Biochemist: The target is a BON domain-containing protein from an unclassified Rhizobium, possibly just one domain of it: MFIPLQSPLSLSFPEHVATSAALKCLLAYTYGLEDCRIDAEVSDGGIVLTGSAPCPAAAKMATKIAAEFTSKPVRSLIHVTRPALSDPALYPTFG

The starting design is an 84-residue minibinder: SESETIAEALAELMDDIAELLKKIKKAAKKGGKKAAKGLKKEDKKKLKKDAKKAKKILKESKSLSEKQVEILIEIIDKAEELIS

The two are predicted to dock like this:
Amino acid sequence: MFIPLQSPLSLSFPEHVATSAALKCLLAYTYGLEDCRIDAEVSDGGIVLTGSAPCPAAAKMATKIAAEFTSKPVRSLIHVTRPALSDPALYPTFG
Amino acid sequence: SESETIAEALAELMDDIAELLKKIKKAAKKGGKKAAKGLKKEDKKKLKKDAKKAKKILKESKSLSEKQVEILIEIIDKAEELIS
């Protein structure tokens, strides 16, 4: 039997499992994130946030909290389900 | 391993507490500052039971830093305050 080379990202380490659950609990506690559904994938290299948030501000808040809680780099893949209006006056782009 | 089993148990308790926190906040949005008192009695009992178990495991945890443990215990204590 060929033993595959280590795939550490697919292994569940106790620290990673506990940290993910802890972060999700902290996010659930955080006022203003009630309508978010956020999962956290924890690895040695950082945190990947997935799921959904109702607005960009909520996604930014969740990302900030994750970075502060874990002291690790955070990559946000959170989908914003109700984005802020794509109003050119509020987000002027020239070019 | 026993440390893996403890971490999984903690994760399940934290997930339960997170879901209860969402219920508390949803109730607060519906009924204002006193909405945590509107939480079902069964959910309050579950939170108190899960909080006790989680704090015991957190004190023994080697999977989380001391600072992370302190933050989680504070969250659990505050959740218990919200339902009292």
């Amino acid at each position: 039997m060929f033993i595959p080379l280590q795939s550490p990202l697919s292994l569940s380490f106790p620290e990673h499992v506990a940290t993910s659950a802890a972060l999700k609990c902290l996010l659930a506690y955080t006022y203003g994130l009630e309508d978010c559904r956020i999962d956290a994938e924890v690895s040695d290299g950082g945190i990947v946030l997935t799921g959904s948030a109702p607005c960009p501000a909520a996604a930014k808040m969740a990302t900030k909290i994750a970075a502060e809680f874990t002291s690790k780099p955070v990559r946000s893949l959170i989908h914003v389900t109700r984005p802020a209006l794509s109003d050119p006056a509020l987000y002027p782009t020239f070019g | 391993s026993e440390s893996e089993t403890i971490a999984e148990a903690l994760a399940e308790l934290m997930d339960d507490i997170a879901e209860l926190l969402k219920k508390i906040k949803k109730a607060a949005k519906k009924g204002g500052k006193k909405a945590a008192k509107g939480l079902k009695k069964e959910d309050k009992k579950k939170l108190k039971k899960d909080a006790k178990k989680a704090k015991k495991i957190l004190k023994e945890s080697k999977s989380l830093s001391e600072k992370q443990v302190e933050i989680l215990i504070e969250i659990i204590d505050k959740a218990e305050e919200l339902i009292s």

Where do they meet?

Structural biologist: The site is mostly helical. It runs along the target from Pro14 to Tyr29, continues into a loop, and includes Phe69 from another helix. The binder covers it with helices 1 and 4 and the loop before helix 4. All the complexes here are models, so every binding outcome is predicted rather than measured.

Biochemist: What does I75F do to the starting design?

Structural biologist: It ranks far lower. Ile75, in binder helix 4, rests against the target's Leu26 and Tyr29, and with phenylalanine the model finds no reliable placement for the binder. Both side chains are hydrophobic, so shape is the likely problem: a rigid ring may not fit where isoleucine does. The starting design remains the running best.

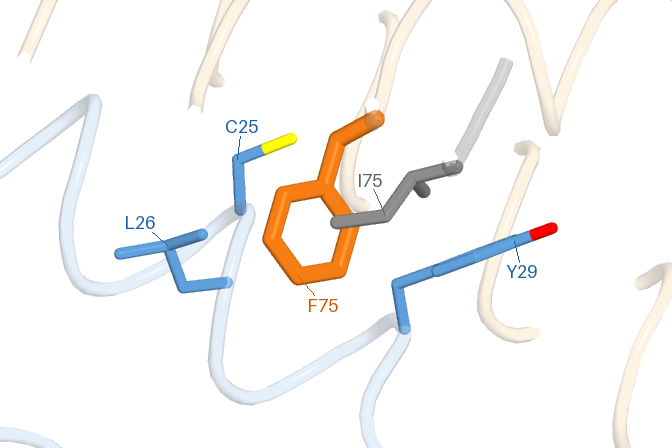
I75F near target Cys25, Leu26 and Tyr29, with the old side chain gray, the new one orange and target residues blue. Here and below, any dashes link polar atoms that lie close in one sampled model; the text follows the consensus of the predictions, so the two can differ.

Biochemist: How about L10M, K22S, K25I and L64T together?

Structural biologist: That variant is expected to be a much weaker binder and is set aside. In binder helix 1, Leu10 only grazes target Ala18, Lys22 touches Ala28, and Lys25 lies against Tyr29, Tyr31 and Glu34 while hydrogen bonding to the backbone of Tyr29 and Thr30. The binder's loop residue Leu64 covers target Ala18 and Thr19. No dependable pose survives. Losing hydrogen bonds or hydrophobic cover could matter, but no single change can be blamed.

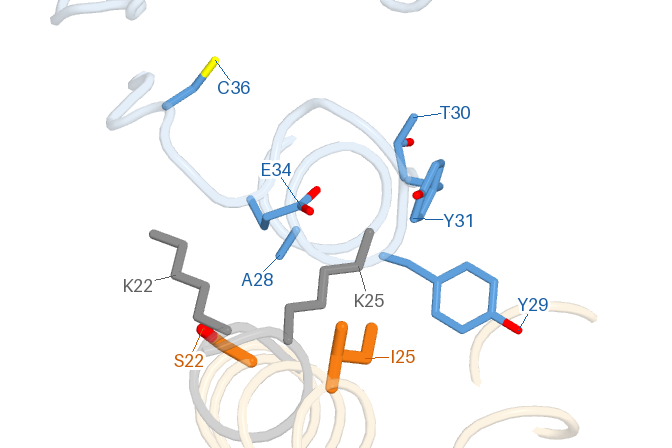
K25I and K22S near target Ala28, Tyr29, Thr30, Tyr31, Glu34 and Cys36.

Biochemist: And K78D, in helix 4?

Structural biologist: It ranks higher and becomes the running best. Lysine simply leans on target Tyr29, whereas aspartate keeps that contact and adds a hydrogen bond to it. A carboxylate is a good acceptor for a tyrosine hydroxyl, which plausibly explains the gain, even though binder Lys25 loses its hydrogen bond to the backbone of target Thr30.

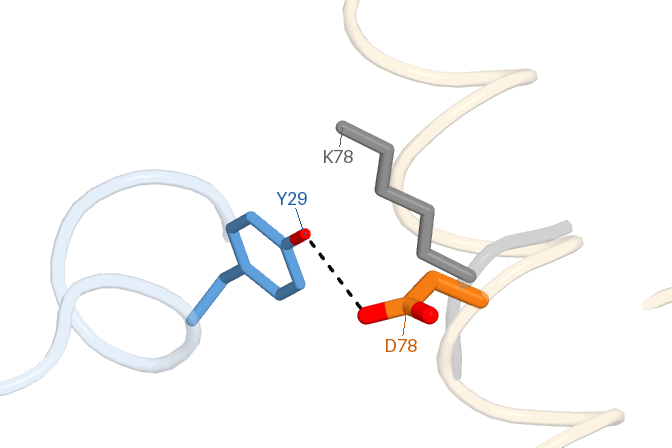
K78D beside target Tyr29.

Biochemist: What happens with E4A?

Structural biologist: The ranking hardly moves, so Glu4 stays. It sits near the start of binder helix 1, against target Pro14, which the shorter alanine only just reaches. That contact appears to contribute little.

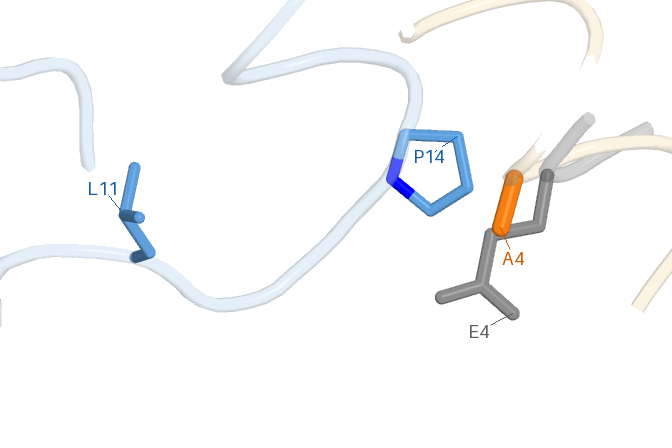
E4A near target Leu11 and Pro14.

Biochemist: What about M14L, further along that helix?

Structural biologist: By the model it is more likely to bind, and the change carries forward. Methionine contacts target Ala21 and Cys25. Leucine sits on Ala21 and Ala22, while binder Leu72 picks up Cys25. Those small target side chains offer a nonpolar surface that a branched, less flexible leucine may fit more snugly.

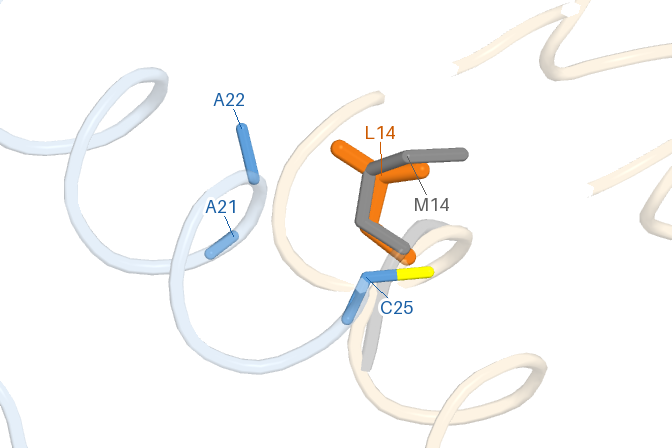
M14L near target Ala21, Ala22 and Cys25.

Biochemist: How do E8L, E12A, D15E and K25M fare as a group?

Structural biologist: They outperform the running best in silico, and all four are kept. Along binder helix 1, Glu8 scarcely reaches target Val17, whereas Leu8 settles on Pro14. Position 12 has no lasting contact either way. Glu15 preserves the aspartate's salt bridge to target Lys24 and, being longer, also rests on Ala21 and Lys24. Met25 gives up the lysine's backbone hydrogen bond to Tyr29 and its contact with Glu34, and lies against Tyr29 and Tyr31.

Elsewhere, binder Glu4, Ile17 and Ala18 gain contacts with target Pro14, Cys25 and Lys24 respectively, while Leu72 loses Cys25. Broader nonpolar contact may be the benefit, but the credit belongs to the group.

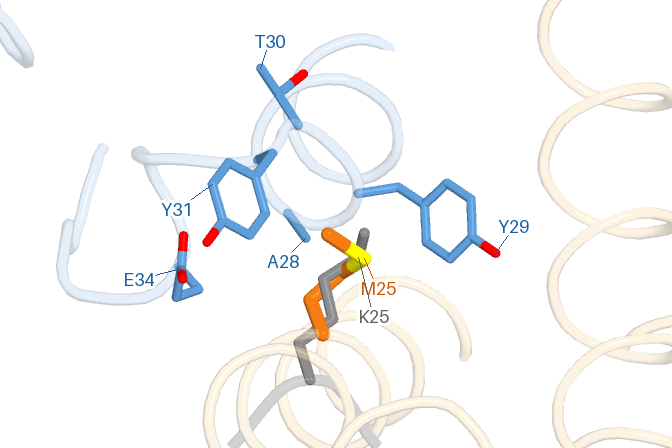
K25M near target Ala28, Tyr29, Thr30, Tyr31 and Glu34.

Biochemist: What is the effect of L13T?

Structural biologist: It ranks about level and is not adopted. Although it is in binder helix 1, neither leucine nor threonine here makes steady contact with the target.

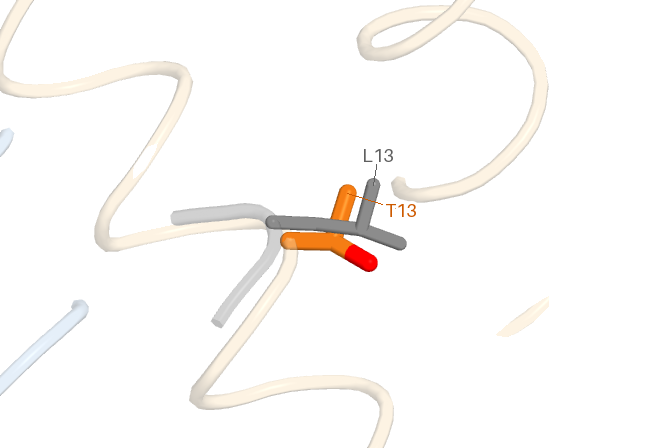
L13T, with no target residue close enough to draw.

Biochemist: And its neighbor, L14Q?

Structural biologist: This variant underperforms badly in silico, so Leu14 stays. In the running best, that leucine spans target Ala21, Ala22 and Cys25. With glutamine, the binder has no convincing pose. Its amide would probably be buried without good hydrogen-bond partners, which fits with both methionine and leucine being accepted here.

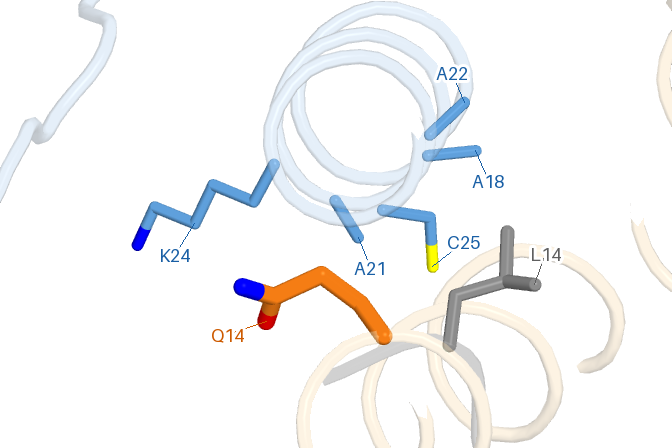
L14Q laid onto the earlier design's pose, near target Ala18, Ala21, Ala22, Lys24 and Cys25.

Biochemist: What comes of combining A11K, M25L, L72I and I75V?

Structural biologist: Predicted binding is much the same, and none is kept. In binder helix 1, Lys11 retains the alanine's contact with target Val17 but trades Ala18 for Ala21, and Leu25 retains Tyr29 but trades Tyr31 for Thr30. In helix 4, Ile72 adds target Phe69 to Ala22, while Val75 holds Tyr29 and no longer reaches Leu26. Binder Glu4 and Leu8 lose target Pro14, and binder Glu15 loses Ala21. Gains and losses may cancel, but in this company a smaller aliphatic residue is tolerated at 75.

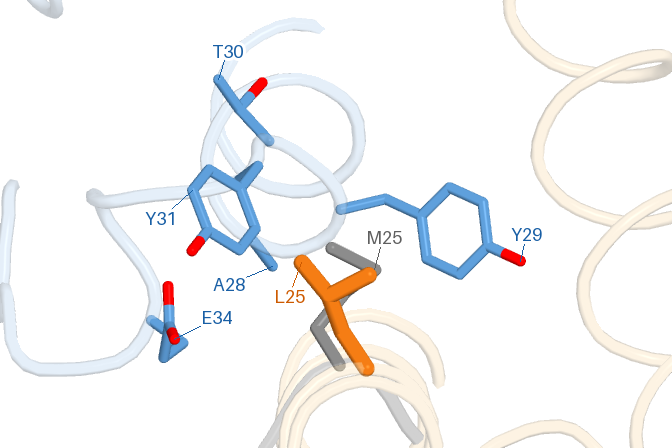
M25L near target Ala28, Tyr29, Thr30, Tyr31 and Glu34.

Biochemist: What does E4A do on the current background?

Structural biologist: Again there is no real difference in rank, and Glu4 remains. This time alanine touches target Pro14 just as glutamate does. Proline offers no charged partner, so the carboxylate seems dispensable.

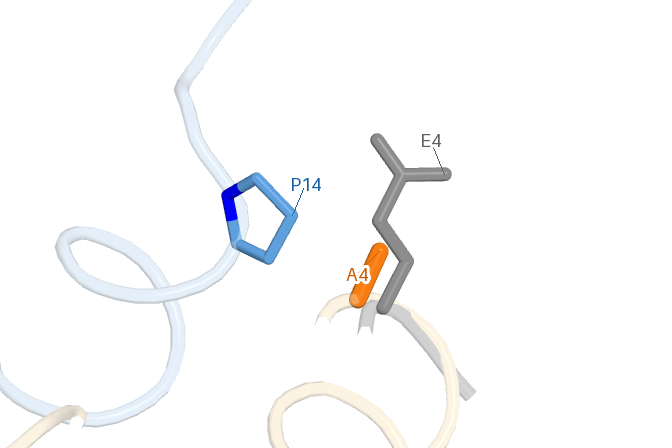
E4A beside target Pro14.

Biochemist: How does D50L do?

Structural biologist: It performs about equally in silico and is left out. Position 50 is in binder helix 3, where neither side chain engages the target. Binder Leu8 slips off target Pro14, with no evident cost.

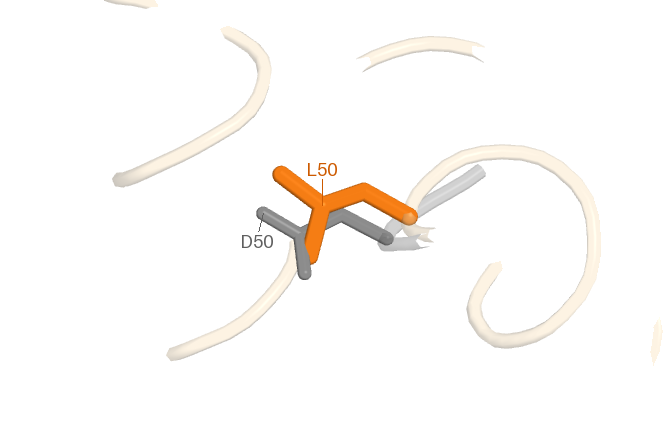
D50L, with no target residue near enough to show.

Biochemist: And S63Y, in the loop before helix 4?

Structural biologist: The model finds it about as likely to bind, so serine stays. Ser63 touches the target's Glu15, while the larger tyrosine reaches Pro14 and Ala18 instead. Binder Met25 gains target Glu34, but Glu4 and Leu8 lose Pro14, and the binder's own Glu15 no longer packs against target Lys24. The ring seems to redistribute contacts without a net benefit.

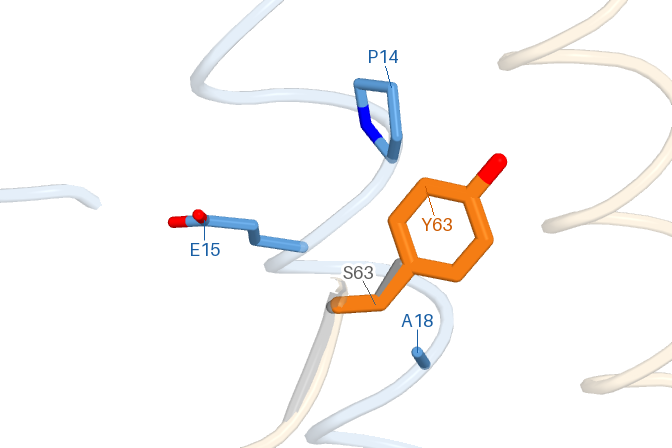
S63Y near target Pro14, Glu15 and Ala18.

Biochemist: What about E4L, L21I, L72W and I75F together?

Structural biologist: The variant ranks far below the running best and is dropped. Beforehand, binder Glu4 touches target Pro14, Leu21 meets Cys25 and Tyr29, Leu72 sits on Ala22, and Ile75 covers Leu26 and Tyr29. Afterward, the model cannot place the binder with confidence. Two large rings on helix 4 may crowd the interface. I75F alone sharply lowered the starting design's rank and might suffice here, so the other three cannot be judged separately.

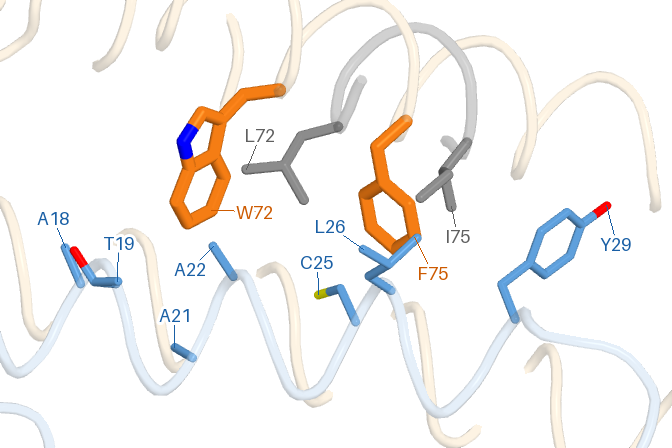
L72W and I75F laid onto the earlier design's pose, near target Ala22, Cys25, Leu26 and Tyr29.

Biochemist: What does L72V do by itself?

Structural biologist: It is expected to bind about as well, and Leu72 is retained. Valine rests on target Ala22 just as leucine does, suggesting that this spot on helix 4 does not need leucine's full length.

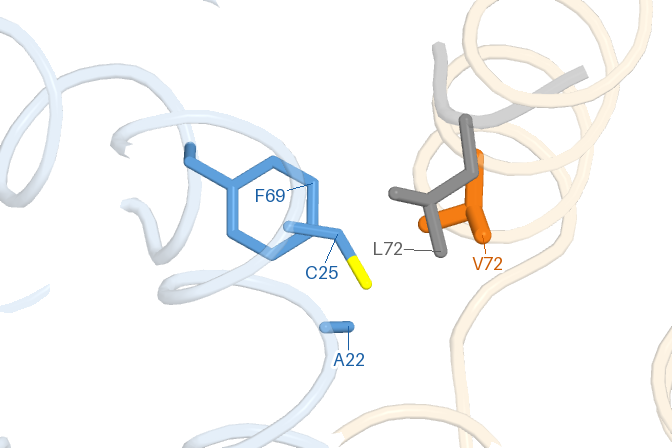
L72V near target Ala22, Cys25 and Phe69.

Biochemist: And A18V, in helix 1?

Structural biologist: Its rank is essentially unchanged, so alanine stays. Both side chains contact target Lys24 and Cys25. With valine, binder Glu15 stops packing against Lys24, Leu21 loses target Tyr29, and binder Lys29 loses a salt bridge to target Asp35. The extra bulk appears to fit, perhaps at its neighbors' expense.

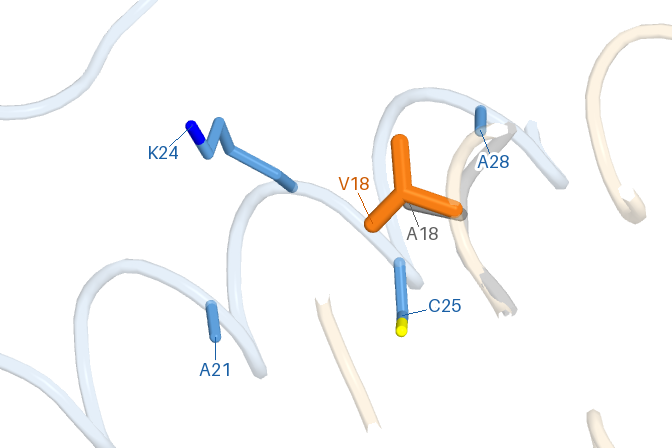
A18V near target Ala21, Lys24, Cys25 and Ala28.

Biochemist: How does the charge reversal K22E turn out?

Structural biologist: It comes out about even in silico and is not carried forward. The binder's lysine touches target Ala28 and hydrogen bonds to the backbone of Cys36. Glutamate keeps only the Ala28 contact, so neither that bond nor the positive charge looks essential.

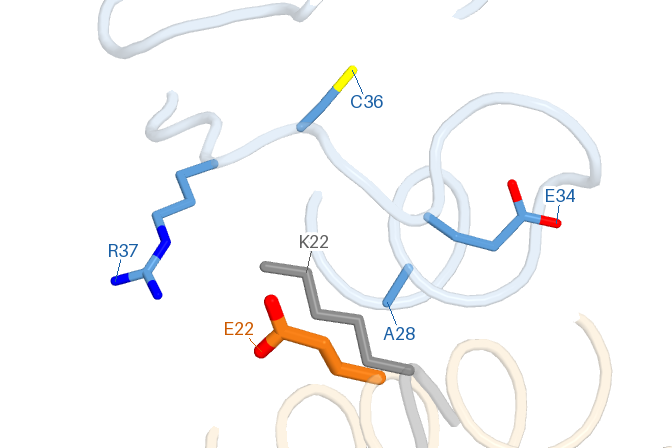
K22E near target Ala28, Glu34, Cys36 and Arg37.

Biochemist: What about G31Y, K37E, E60K and V69I?

Structural biologist: Together they rank alongside the running best, which stands. They fall in binder helices 1, 2, 3 and 4 respectively, and none has steady target contact before or after. Binder Leu21 loses its contact with target Tyr29, Ala79 its backbone hydrogen bond to that tyrosine, and Lys29 its salt bridge to Asp35. The contacts do not explain why those losses go unpenalized.

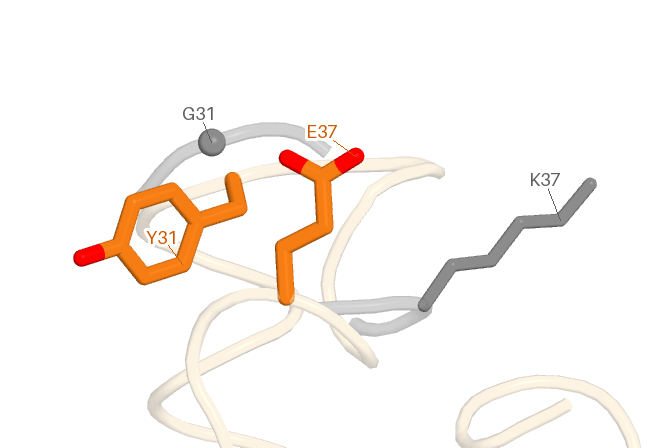
G31Y and K37E, with no target residue close enough to draw.

Biochemist: Which design is best overall?

Structural biologist: The one carrying K78D, M14L, E8L, E12A, D15E and K25M. It ranks far higher than the start, and its interface is predicted with confidence.

Its sequence is: SESETIALALAALLEDIAELLKKIMKAAKKGGKKAAKGLKKEDKKKLKKDAKKAKKILKESKSLSEKQVEILIEIIDDAEELIS

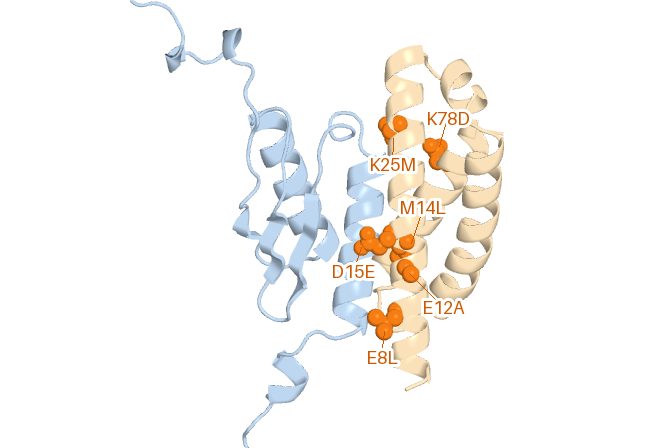
The whole final complex, with the target pale blue, the binder pale orange and side chains that differ from the start as orange spheres.

Biochemist: So what does this target want from a binder?

Structural biologist: The predictions favor an aliphatic core matched to the target's Ala21, Ala22, Cys25, Leu26 and Tyr29. Binder position 14 does best with leucine among the residues tried, and position 75 suits isoleucine, with valine tolerated in one combination. Binder Ile17, Leu21 and Leu72 complete that surface, and 72 also accepts valine.

Around the core, the model favors aspartate at binder position 78, hydrogen bonding to target Tyr29. It also favors a set that includes Leu8 on target Pro14, Glu15 paired with target Lys24, and Met25 against target Tyr29 and Tyr31, though their separate contributions are unknown. Binder Gln68 and Ile71 hold target Phe69, and Lys29 pairs with target Glu34 and Asp35, but those positions are untested.

The clearest things to avoid are polar glutamine at binder position 14 and bulky phenylalanine at 75. The single changes tried at 4, 18, 22 and 63, like those tried only away from the interface, leave predicted binding about where it is.